The target is GYD domain-containing protein from Hyphomicrobiales bacterium, and the sequence shown may be only one domain of it: MGMNGGTVMHWYLAGNYTSAAMKALGEKPSDRHAAATKLVTAGGGKLISFYRTAAEGPGVLIIFEADPITAVAINGIVVAGGALTNIKFMRLWDDEEVKSIRKKRAEIEGAYKPPG
The binder is a 75-residue minibinder, and its starting sequence is: SMTLVEQYKQKLKDNAENYKYATMMIKKLKKEIAESSDSEEKSELKFRLIEWISYRAQLYINRGTTKELLKEAES

Backbone model:
């Protein structure tokens, strides 16, 4: 029985529609929320949030859960798809993860001696 | 392969075509909104209109930027 209770990592992916994508959507509108859900789910992840945006032209912004390999693959597929430009892709850290980072910092800080 | 001058001129041509298309879509959406009797459909159409207006505004900004780059490349 597979255990799917490990660390849940969150990711941010946003972009603006290219002119080609805008023309395609003008000719045949489609449900981009459903498309994002399908893509993330196919990778074994979970779509958390989907937003339509209008800064620097219309676009999308998603927050999703996935392991790092899946997240990078999703970003690669989106990049190669050519529908989005100005793509931002980054790992998100929740409050509990930040607490763990601070604890790690305290544990290892003494190993580093800066110049001066 | 294209020179920078040729690339910027092609970008301006594509931009003009995209601007015309966006203008047509804005007109089309305004008509669809006026003709719609379904409140949920009308709400979605109005949001699409906002997106297309934003897109056309970005095309206008990009045109100005590309014109400056072309002027610089030609000097």
């Amino acid at each position: 029985m597979g255990m799917n209770g490990g660390t849940v990592m969150h990711w941010y992916l946003a972009g603006n529609y290219t002119s080609a994508a805008m023309k395609a959507l003008g000719e045949k509108p489609s449900d981009r929320h459903a498309a994002a859900t399908k893509l993330v789910t196919a990778g074994g992840g979970k779509l958390i949030s989907f937003y339509r945006t209008a800064a620097e032209g219309p676009g999308v912004l998603i927050i999703f859960e996935a392991d790092p390999i899946t997240a990078v693959a999703i970003n690669g597929i989106v990049v190669a798809g050519g529908a989005l430009t100005n793509i931002k892709f980054m790992r998100l850290w929740d409050d509990e993860e930040v607490k763990s980072i601070r604890k790690k910092r305290a544990e290892i800080e003494g190993a580093y001696k800066p110049p001066g | 392969s294209m020179t920078l001058v040729e690339q910027y001129k092609q970008k301006l041509k594509d931009n003009a075509e995209n601007y015309k298309y966006a203008t047509m879509m804005i007109k089309k959406l305004k008509k669809e909104i006026a003709e719609s009797s379904d409140s949920e459909e009308k709400s979605e159409l109005k949001f699409r209109l906002i997106e297309w207006i934003s897109y056309r505004a970005q095309l206008y900004i990009n045109r100005g930027t590309t014109k400056e780059l072309l002027k610089e490349a030609e000097s």
Every structure and every outcome below is computed by a structure prediction model; none has been checked by experiment.

Start with four substitutions on the binder's second helix: E44D/R48I/E51M/S54Q. Glu44 and Glu51 each form a salt bridge with target Arg52, and Glu51 also packs against target Pro58. Arg48 lies on target Pro29, with its charge uncomfortably near Arg52. Ser54 hydrogen-bonds to the backbone of target Ala54. Would E44D/R48I/E51M/S54Q be a gain or a loss for predicted binding to the target?

A loss, and a large one, in the prediction. Asp44 and Ile48 no longer hold any steady contact with the target. Met51 packs on target Met22 and Pro58 but cannot pair with Arg52, and Gln54 makes only slight contact. Neighbouring Gln58 picks up a hydrogen bond to the backbone of target Gly57, which evidently does not compensate. The likeliest reason is that Arg52 is left without a negative partner, though four changes together cannot be separated. The starting design stays the best.

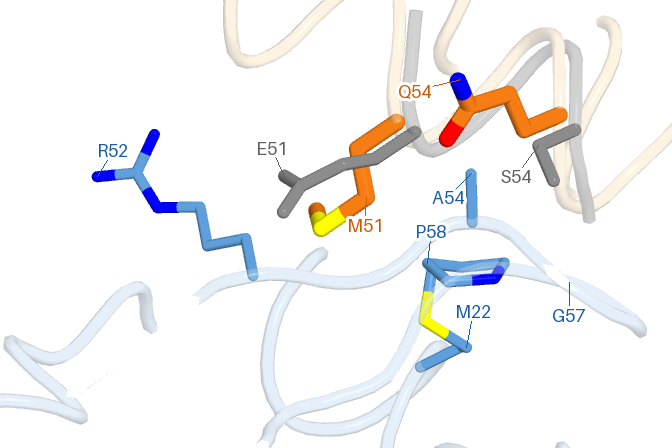
Close-up of E51M and S54Q, with the old side chains gray, the new ones orange and target residues Met22, Arg52, Ala54, Gly57 and Pro58 blue. The close-ups each come from a single predicted structure, whose polar contacts are dashed; the discussion ignores those that don't recur across predictions.

The next variant changes two residues on the first helix. Val5 has no steady contact with the target, while Met25 packs on target Gly26. Comment on whether V5A/M25I favours or disfavours predicted binding to the target.

It disfavours binding, strongly, according to the model. Ile25 still packs on Gly26, and Ala5 is as remote from the target as Val5 was. The one contact that disappears is elsewhere, between binder Arg48 and target Pro29. That seems little to account for so large a drop, so the contacts leave this result mostly unexplained. Neither substitution is kept.

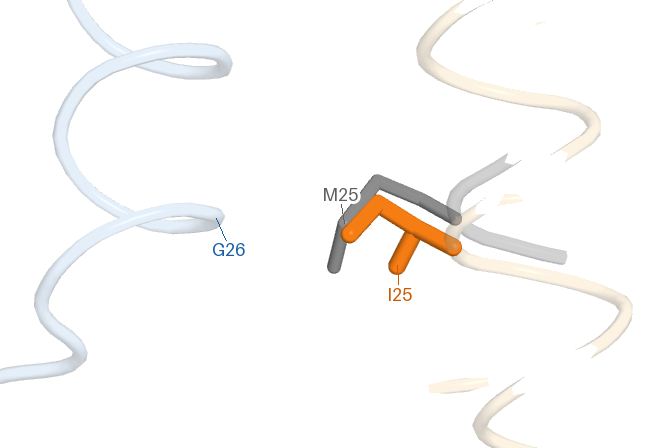
Close-up of M25I beside target residue Gly26.

Now two aromatic residues on the second helix trade kinds. Trp52 packs on target Met22 and Gly26. Tyr55 packs on target Ser19, Met22 and Pro58, and hydrogen-bonds to Ser19. State how the W52F/Y55W substitution alters the predicted interaction between the binder and the target.

The interaction is enhanced, by a plain margin in the prediction. Phe52 and Trp55 keep all the contacts of the residues they replace, including the hydrogen bond to Ser19. Around them, binder Asn18 gains a hydrogen bond to target Lys23, Tyr21 gains both a hydrogen bond and packing at target Glu27, and Arg48 no longer sits close to Arg52. Perhaps the exchanged aromatics let the first helix settle better, but the pair is tested only together. Both substitutions carry forward into the best design so far.

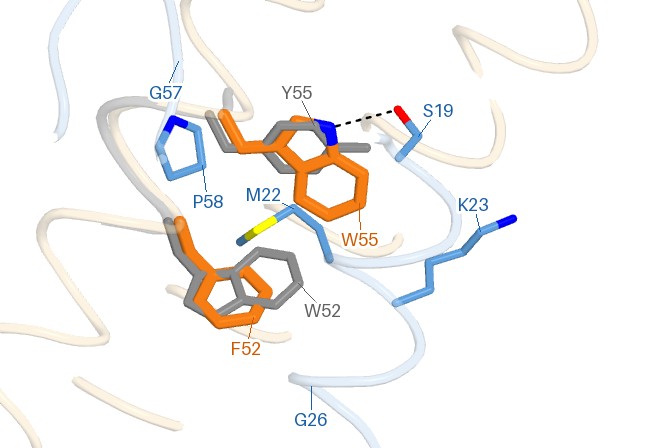
Close-up of W52F and Y55W, with target residues Ser19, Met22, Lys23, Gly26, Gly57 and Pro58.

Phe47, on the second helix, packs on target Arg52. Ser36, in the loop between the helices, touches nothing on the target. When you have a moment, I would like to know how the S36A/F47M variant compares with the best design so far in its predicted affinity for the target.

It matches the reference closely, as far as the model can tell. Met47 packs on Arg52 just as Phe47 did, and Ala36 stays clear of the target. Methionine is also large and nonpolar, which probably explains why it can stand in for phenylalanine here. With no improvement, the best design so far is unchanged.

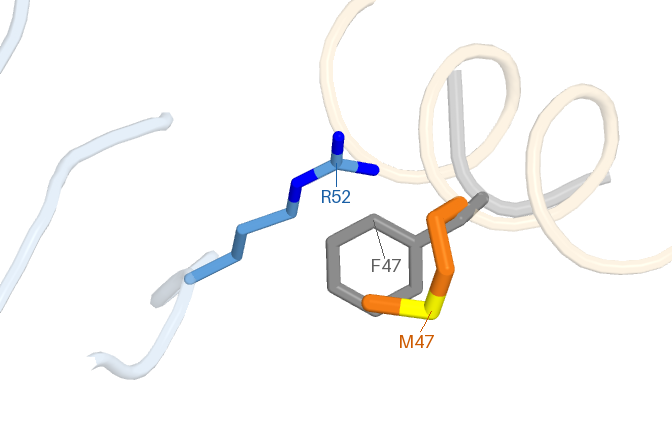
Close-up of F47M in the S36A/F47M variant, with target residue Arg52.

The same substitution at 47 returns with a different companion. Phe47 again starts out packed on target Arg52, and Leu69, near the far end of the second helix, has no steady target contact. Would F47M/L69K be a gain or a loss for predicted binding to the target?

Neither one; the prediction is about level. Met47 keeps its place on Arg52, and Lys69 makes no steady contact. Two small contacts fade, Tyr21 against target Glu27 and binder Ser54 against target Ala54, without a visible cost. A second level result with Met47 supports the inference that this spot accepts another bulky nonpolar side chain. The best design so far keeps Phe47 and Leu69.

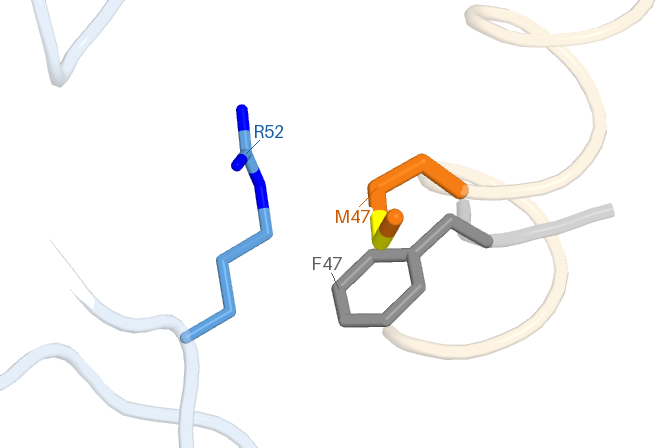
Close-up of F47M in the F47M/L69K variant, with target residue Arg52.

The next four substitutions all fall where the binder has no steady contact with the target: Lys11 on the first helix, Ser37 in the loop, and Ser43 and Glu68 on the second helix. Comment on whether K11A/S37T/S43A/E68K favours or disfavours predicted binding to the target.

It favours binding, by a plain predicted margin. None of the new residues reaches the target, so the contacts do not explain the gain. One possibility is a steadier binder, since alanine suits a helix better than serine does, but nothing here isolates S43A from the other three. All four substitutions carry forward, joining Phe52 and Trp55 in the best design so far.

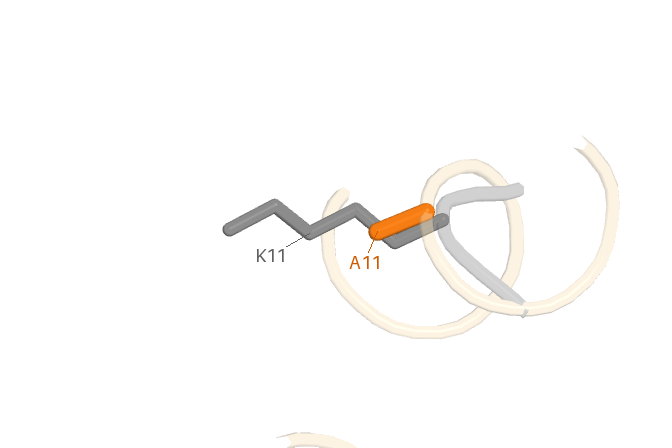
Close-up of K11A, where no target residue is close enough to be drawn.

Tyr21, on the first helix, packs on target Lys23 and Glu27 and hydrogen-bonds to the backbone of both. Ile50, on the second helix, only grazes target Ala54. State how the Y21N/I50Y substitution alters the predicted interaction between the binder and the target.

The interaction is diminished, and the predicted drop is large. Asn21 makes only a slight contact with Lys23, and binder Asn18 loses its hydrogen bond to that same lysine. Tyr50 does pack on Ala54, and Trp55 now packs on Lys23, but these gains do not offset the change. Asparagine is probably too small to replace tyrosine's ring and its hydrogen bonds, although I50Y may share the blame. The best design so far stands.

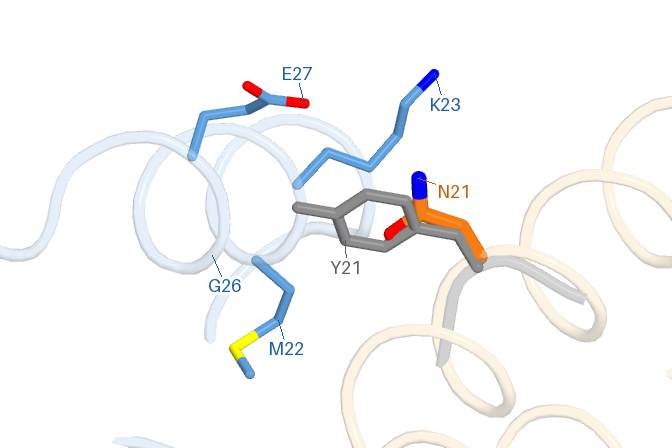
Close-up of Y21N in the Y21N/I50Y variant, with target residues Met22, Lys23, Gly26 and Glu27.

Two positions on the second helix change next. Phe47 packs on target Arg52, and Gln58 packs on target Glu56 and Gly57. When you have a moment, I would like to know how the F47Q/Q58K variant compares with the best design so far in its predicted affinity for the target.

It falls far short of the reference in the prediction. Gln47 still packs on Arg52, and Lys58 even adds a salt bridge with Glu56. Meanwhile, binder Ser54 loses its packing on target Ala54 and its hydrogen bond to the backbone of Gly57. A new charge pair is evidently no guarantee of a better interface. A polar side chain at 47 may suit the site less well than a nonpolar one, but the two changes are not separated. Neither is kept.

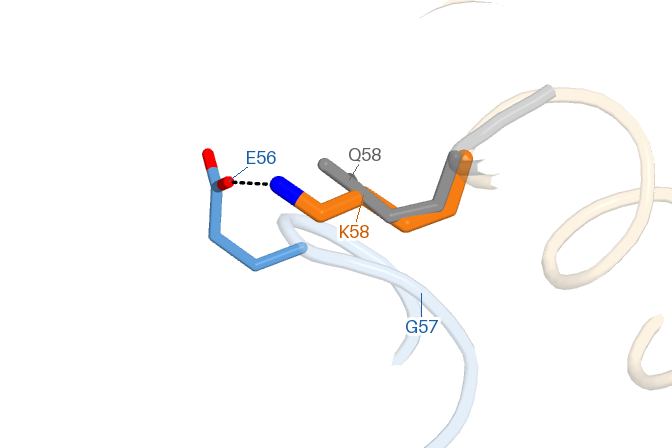
Close-up of Q58K, with target residues Glu56 and Gly57.

Four neighbours on the second helix now move together. Glu44 and Glu51 form salt bridges with target Arg52, Glu51 also packs on Pro58, Ile50 grazes target Ala54, and Phe52 packs on target Met22 and Gly26. Would E44A/I50F/E51L/F52Y be a gain or a loss for predicted binding to the target?

A loss, and the model makes it a large one. Tyr52 gains hydrogen bonds to the backbone of Met22 and Gly26, yet both salt bridges to Arg52 are gone. Ala44 touches nothing, Leu51 and Phe50 make only slight contact, and Ser54 loses its contacts with target Ala54. Removing both negative charges facing Arg52 is the likely main cost, but the variant cannot prove it. The best design so far is retained.

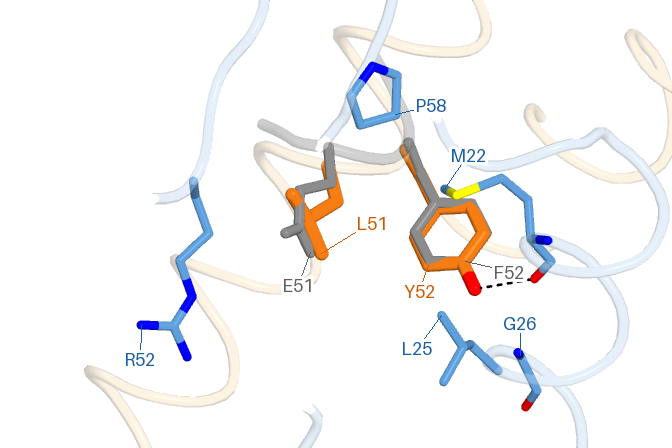
Close-up of E51L and F52Y, with target residues Met22, Leu25, Gly26, Arg52 and Pro58.

This variant brings in two arginines and a leucine on the second helix, plus an arginine on the first. Tyr21 packs on and hydrogen-bonds to target Lys23 and Glu27, Glu44 pairs with target Arg52, Arg48 hydrogen-bonds to the backbone of target Leu25 and packs on Pro29, and Phe52 packs on target Met22 and Gly26. Comment on whether Y21R/E44R/R48L/F52R favours or disfavours predicted binding to the target.

It disfavours binding, by a large predicted margin. The model settles on no reliable placement for this variant, so its new contacts cannot be read. A plausible reason is charge: Arg21 would come near Lys23, and Arg44 near Arg52, where like charges repel. The changes are dropped.

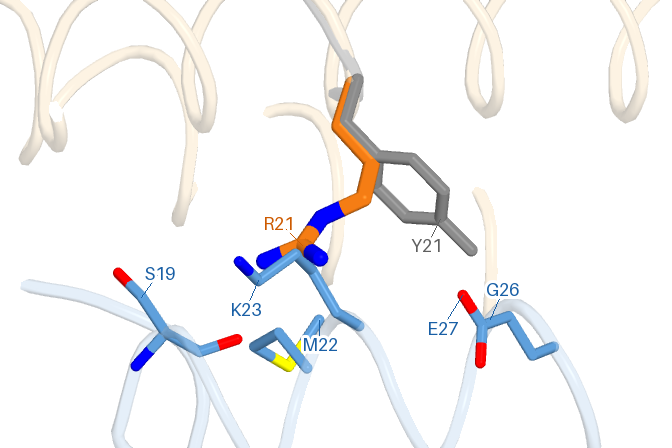
Close-up of Y21R, laid onto the earlier design's pose, with target residues Ser19, Met22, Lys23, Gly26 and Glu27.

Tyr21 comes up again, this time alongside Phe47. The tyrosine packs on target Lys23 and Glu27 with hydrogen bonds to their backbones, and the phenylalanine packs on target Arg52. State how the Y21W/F47K substitution alters the predicted interaction between the binder and the target.

The interaction is greatly diminished in the prediction. Once more the model gives no placement that can be trusted, so there are no new contacts to describe. Lys47 would put a positive charge where Phe47 met the positive Arg52, which is a likely source of trouble. Whether Trp21 also hurts cannot be told from this pair. The best design so far does not change.

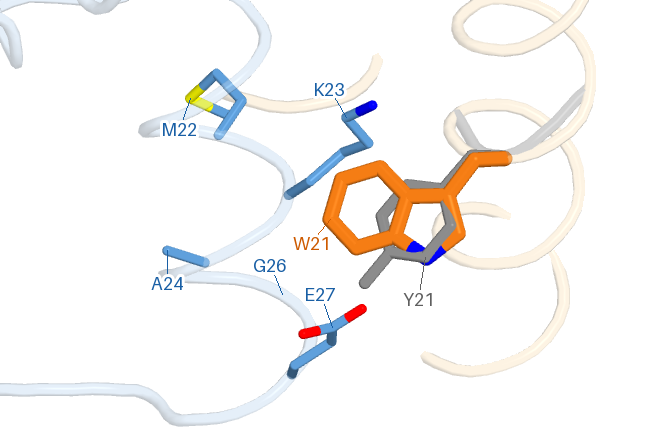
Close-up of Y21W in the Y21W/F47K variant, laid onto the earlier design's pose, with target residues Met22, Lys23, Ala24, Gly26 and Glu27.

Here four contact residues change, two on each helix. Asn18 hydrogen-bonds to target Ser19 and Lys23. Tyr21 holds Lys23 and Glu27, Glu44 pairs with target Arg52, and Trp55 packs on target Ser19, Met22 and Pro58 with a hydrogen bond to Ser19. When you have a moment, I would like to know how the N18A/Y21W/E44D/W55F variant compares with the best design so far in its predicted affinity for the target.

It falls well short of the reference, according to the model. Trp21 packs on Met22, Lys23 and Gly26, and Phe55 keeps the packing of Trp55, but the hydrogen bonds made by residues 18, 21 and 55 all vanish. Asp44 does not reach the target, and Glu51 loses its salt bridge too. The shared theme is probably lost polar contacts, with no single substitution to blame. None is carried forward.

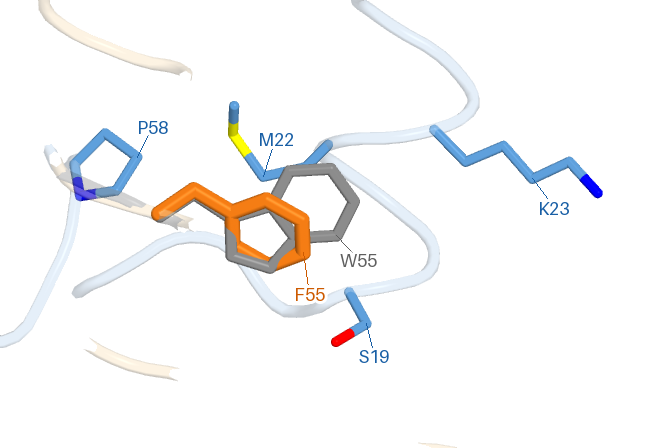
Close-up of W55F, with target residues Ser19, Met22, Lys23 and Pro58.

Four second-helix positions are altered again. Glu44 and Glu51 form salt bridges with target Arg52, Glu51 also packs on Pro58, Phe47 packs on Arg52, and Ile50 grazes target Ala54. Would E44Y/F47V/I50N/E51D be a gain or a loss for predicted binding to the target?

A loss, plain rather than extreme, in the prediction. Asp51 keeps both the salt bridge and the packing of Glu51, and Val47 still packs on Arg52. Tyr44, however, only skims target Pro29 and Ser30, and Asn50 makes no steady contact. The loss of one of Arg52's two acidic partners is a reasonable suspect, though not an isolated one. The best design so far remains in place.

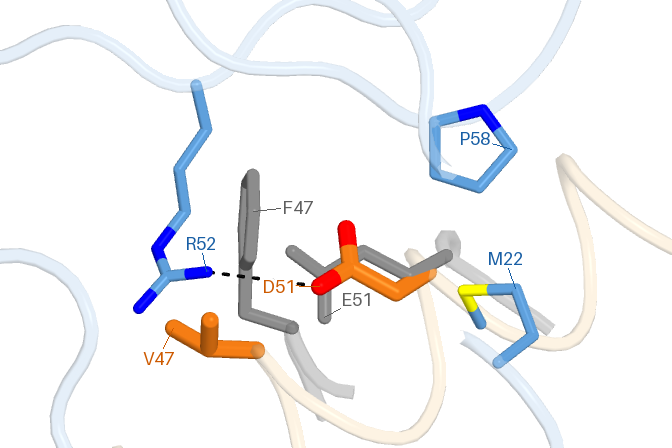
Close-up of F47V and E51D, with target residues Met22, Arg52 and Pro58.

Glu44 is replaced once more, now by a large aromatic residue. It starts in a salt bridge with target Arg52, while Leu59, farther along the same helix, barely meets target Ser19. Comment on whether E44W/L59I favours or disfavours predicted binding to the target.

It disfavours binding, by a plain predicted margin. Trp44 packs on target Ser30 but gives up the charge pair, and Ile59 loses its faint touch on Ser19. Binder Ser54 also lets go of target Ala54 and of the backbone of Gly57. Packing on a small serine is probably a poor exchange for a salt bridge, although L59I is not ruled out as a contributor. Both changes are set aside.

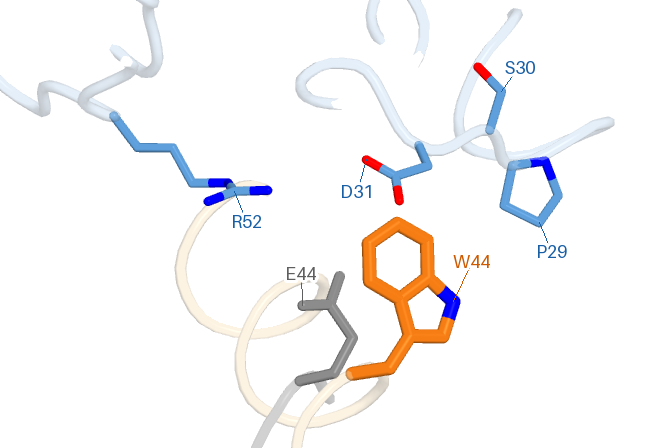
Close-up of E44W, with target residues Pro29, Ser30, Asp31 and Arg52.

What if two phenylalanines both become leucine? Phe47 packs on target Arg52, and Phe52 packs on target Met22 and Gly26. State how the F47L/F52L substitution alters the predicted interaction between the binder and the target.

The interaction is diminished, with a large predicted drop. Leu47 still packs on Arg52, but Leu52 only brushes Met22 and loses Gly26. Arg48 also drops its hydrogen bond to the backbone of Leu25. Leucine is smaller than phenylalanine and lacks its ring, so position 52 looks like the weaker point, an inference from contacts rather than a separate test. Both phenylalanines stay.

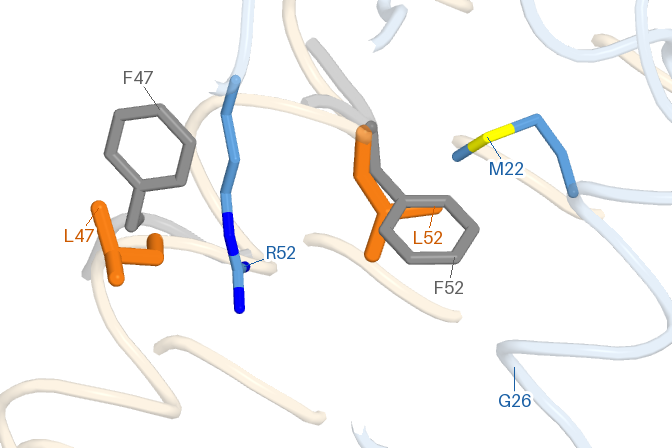
Close-up of F47L and F52L, with target residues Met22, Gly26 and Arg52.

The next set touches both helices. Tyr21 packs on and hydrogen-bonds to target Lys23 and Glu27. Glu44 and Glu51 pair with target Arg52, with Glu51 also on Pro58, and Arg48 packs on Pro29 and hydrogen-bonds to the backbone of Leu25. When you have a moment, I would like to know how the Y21D/E44Q/R48W/E51Q variant compares with the best design so far in its predicted affinity for the target.

It falls far short of the reference in the prediction. Asp21 forms a salt bridge with Lys23, and Trp48 packs on Leu25 and Pro29. Against that, neither glutamine pairs with Arg52: Gln44 has no steady contact and Gln51 only a faint one. Glutamine is close to glutamate in size but carries no charge, which points to charge as the likely missing ingredient. The best design so far holds.

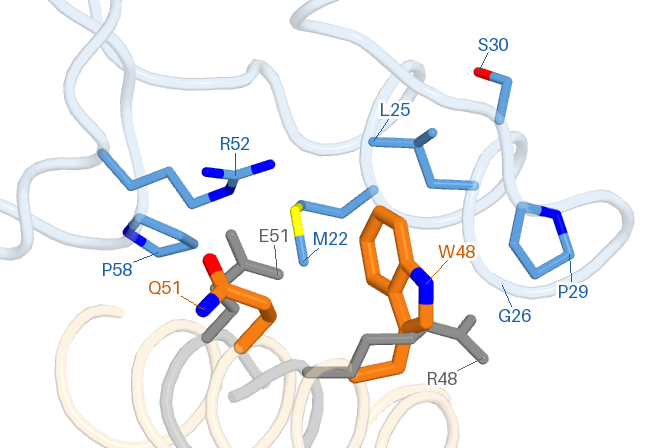
Close-up of R48W and E51Q, with target residues Met22, Leu25, Gly26, Pro29, Ser30, Arg52 and Pro58.

Tryptophan is placed at 21 again, now with an acid at 47. Tyr21 packs on target Lys23 and Glu27 and hydrogen-bonds to their backbones, and Phe47 packs on target Arg52. Would Y21W/F47D be a gain or a loss for predicted binding to the target?

A loss, and a large one by the model's estimate. Trp21 packs on both Lys23 and Glu27 but makes neither hydrogen bond. Asp47 has no steady contact with Arg52 despite its opposite charge, and Glu44 loses its own salt bridge there. Tryptophan seems to supply the ring without tyrosine's polar contacts, though F47D is probably costly as well. Neither is adopted.

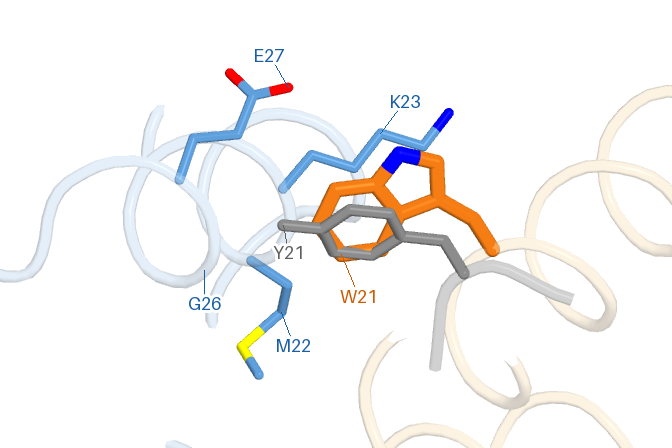
Close-up of Y21W in the Y21W/F47D variant, with target residues Met22, Lys23, Gly26 and Glu27.

Tyr21, with its packing and hydrogen bonds at target Lys23 and Glu27, is now changed together with Ser54. That serine packs on target Ala54 and Gly57 and hydrogen-bonds to the backbone of both. Comment on whether Y21N/S54Y favours or disfavours predicted binding to the target.

It disfavours binding, again by a large predicted margin. Asn21 barely reaches Lys23. Tyr54 packs on target Ala54 but loses both hydrogen bonds and the contact with Gly57, and Glu44 and Glu51 no longer pair with Arg52. A bulky tyrosine probably fits poorly where a small serine sat, although Y21N contributes an unknown share. The best design so far is unaltered.

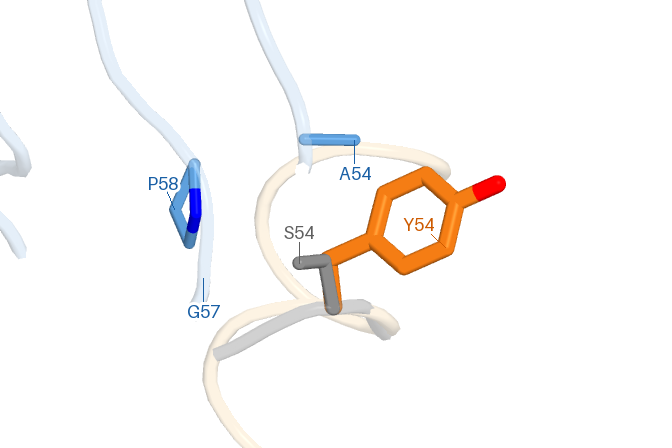
Close-up of S54Y, with target residues Ala54, Gly57 and Pro58.

Four more substitutions span both helices. Tyr21 packs on and hydrogen-bonds to target Lys23 and Glu27, Glu44 and Glu51 pair with target Arg52, Glu51 packs on Pro58, and Ile50 grazes target Ala54. State how the Y21L/E44K/I50L/E51A substitution alters the predicted interaction between the binder and the target.

The interaction is greatly diminished in the prediction. Leu21 packs on Lys23 alone, Lys44 and Leu50 have no steady contact, and Ala51 barely meets Met22 and Pro58. Arg52 loses both negative partners and may now face a positive lysine, which is the likeliest single reason in a mixed set. None of the four is kept.

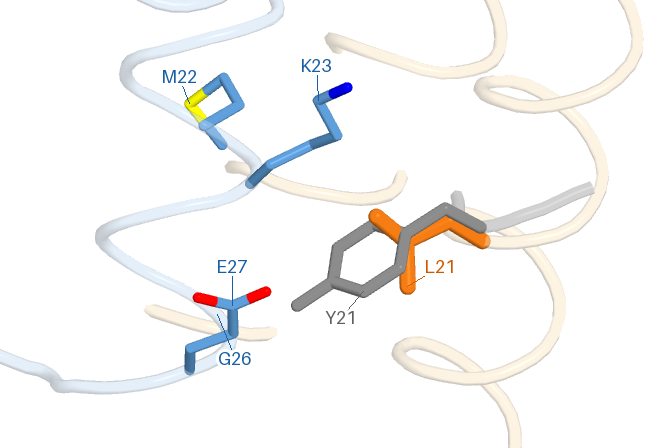
Close-up of Y21L, with target residues Met22, Lys23, Gly26 and Glu27.

The best design overall therefore carries W52F/Y55W and K11A/S37T/S43A/E68K, and it is predicted to be far better than the start: SMTLVEQYKQALKDNAENYKYATMMIKKLKKEIAESTDSEEKAELKFRLIEFISWRAQLYINRGTTKKLLKEAES

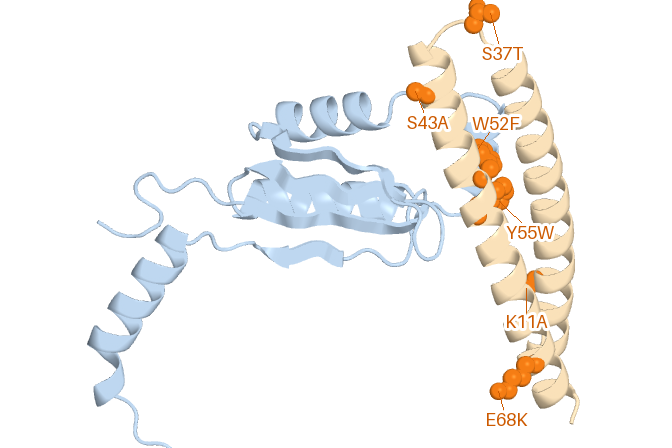
The whole final complex, with the target pale blue, the binder pale orange and the side chains that differ from the start shown as orange spheres.

What does this target want from a binder? The predictions favor negative charge facing target Arg52, supplied by Glu44 and Glu51. Every variant that replaces Glu44 is predicted to be worse, and even aspartate there loses contact; at 51, aspartate keeps the salt bridge, but within a losing set. At position 21 they favor tyrosine, which combines packing with hydrogen bonds to the backbone of Lys23 and Glu27. Asparagine, aspartate, arginine, leucine and tryptophan all appear in losing variants, always with partners, so the size of each one's effect is unknown.

Aromatic side chains suit positions 52 and 55, where Phe52 and Trp55 cover Met22, Gly26, Ser19 and Pro58. Position 47 wants a nonpolar side chain against Arg52: methionine is level with phenylalanine, while polar or charged replacements occur only in losing sets. Position 54 favors a small, polar serine, and Asn18 and Arg48 offer useful polar contacts, though no variant tests any of these three alone. Avoid adding positive charge near Arg52 or Lys23, and do not count on one new salt bridge or extra packing to repay lost contacts. Finally, look beyond the interface, since four substitutions that never touch the target come with a predicted gain that the contacts cannot explain.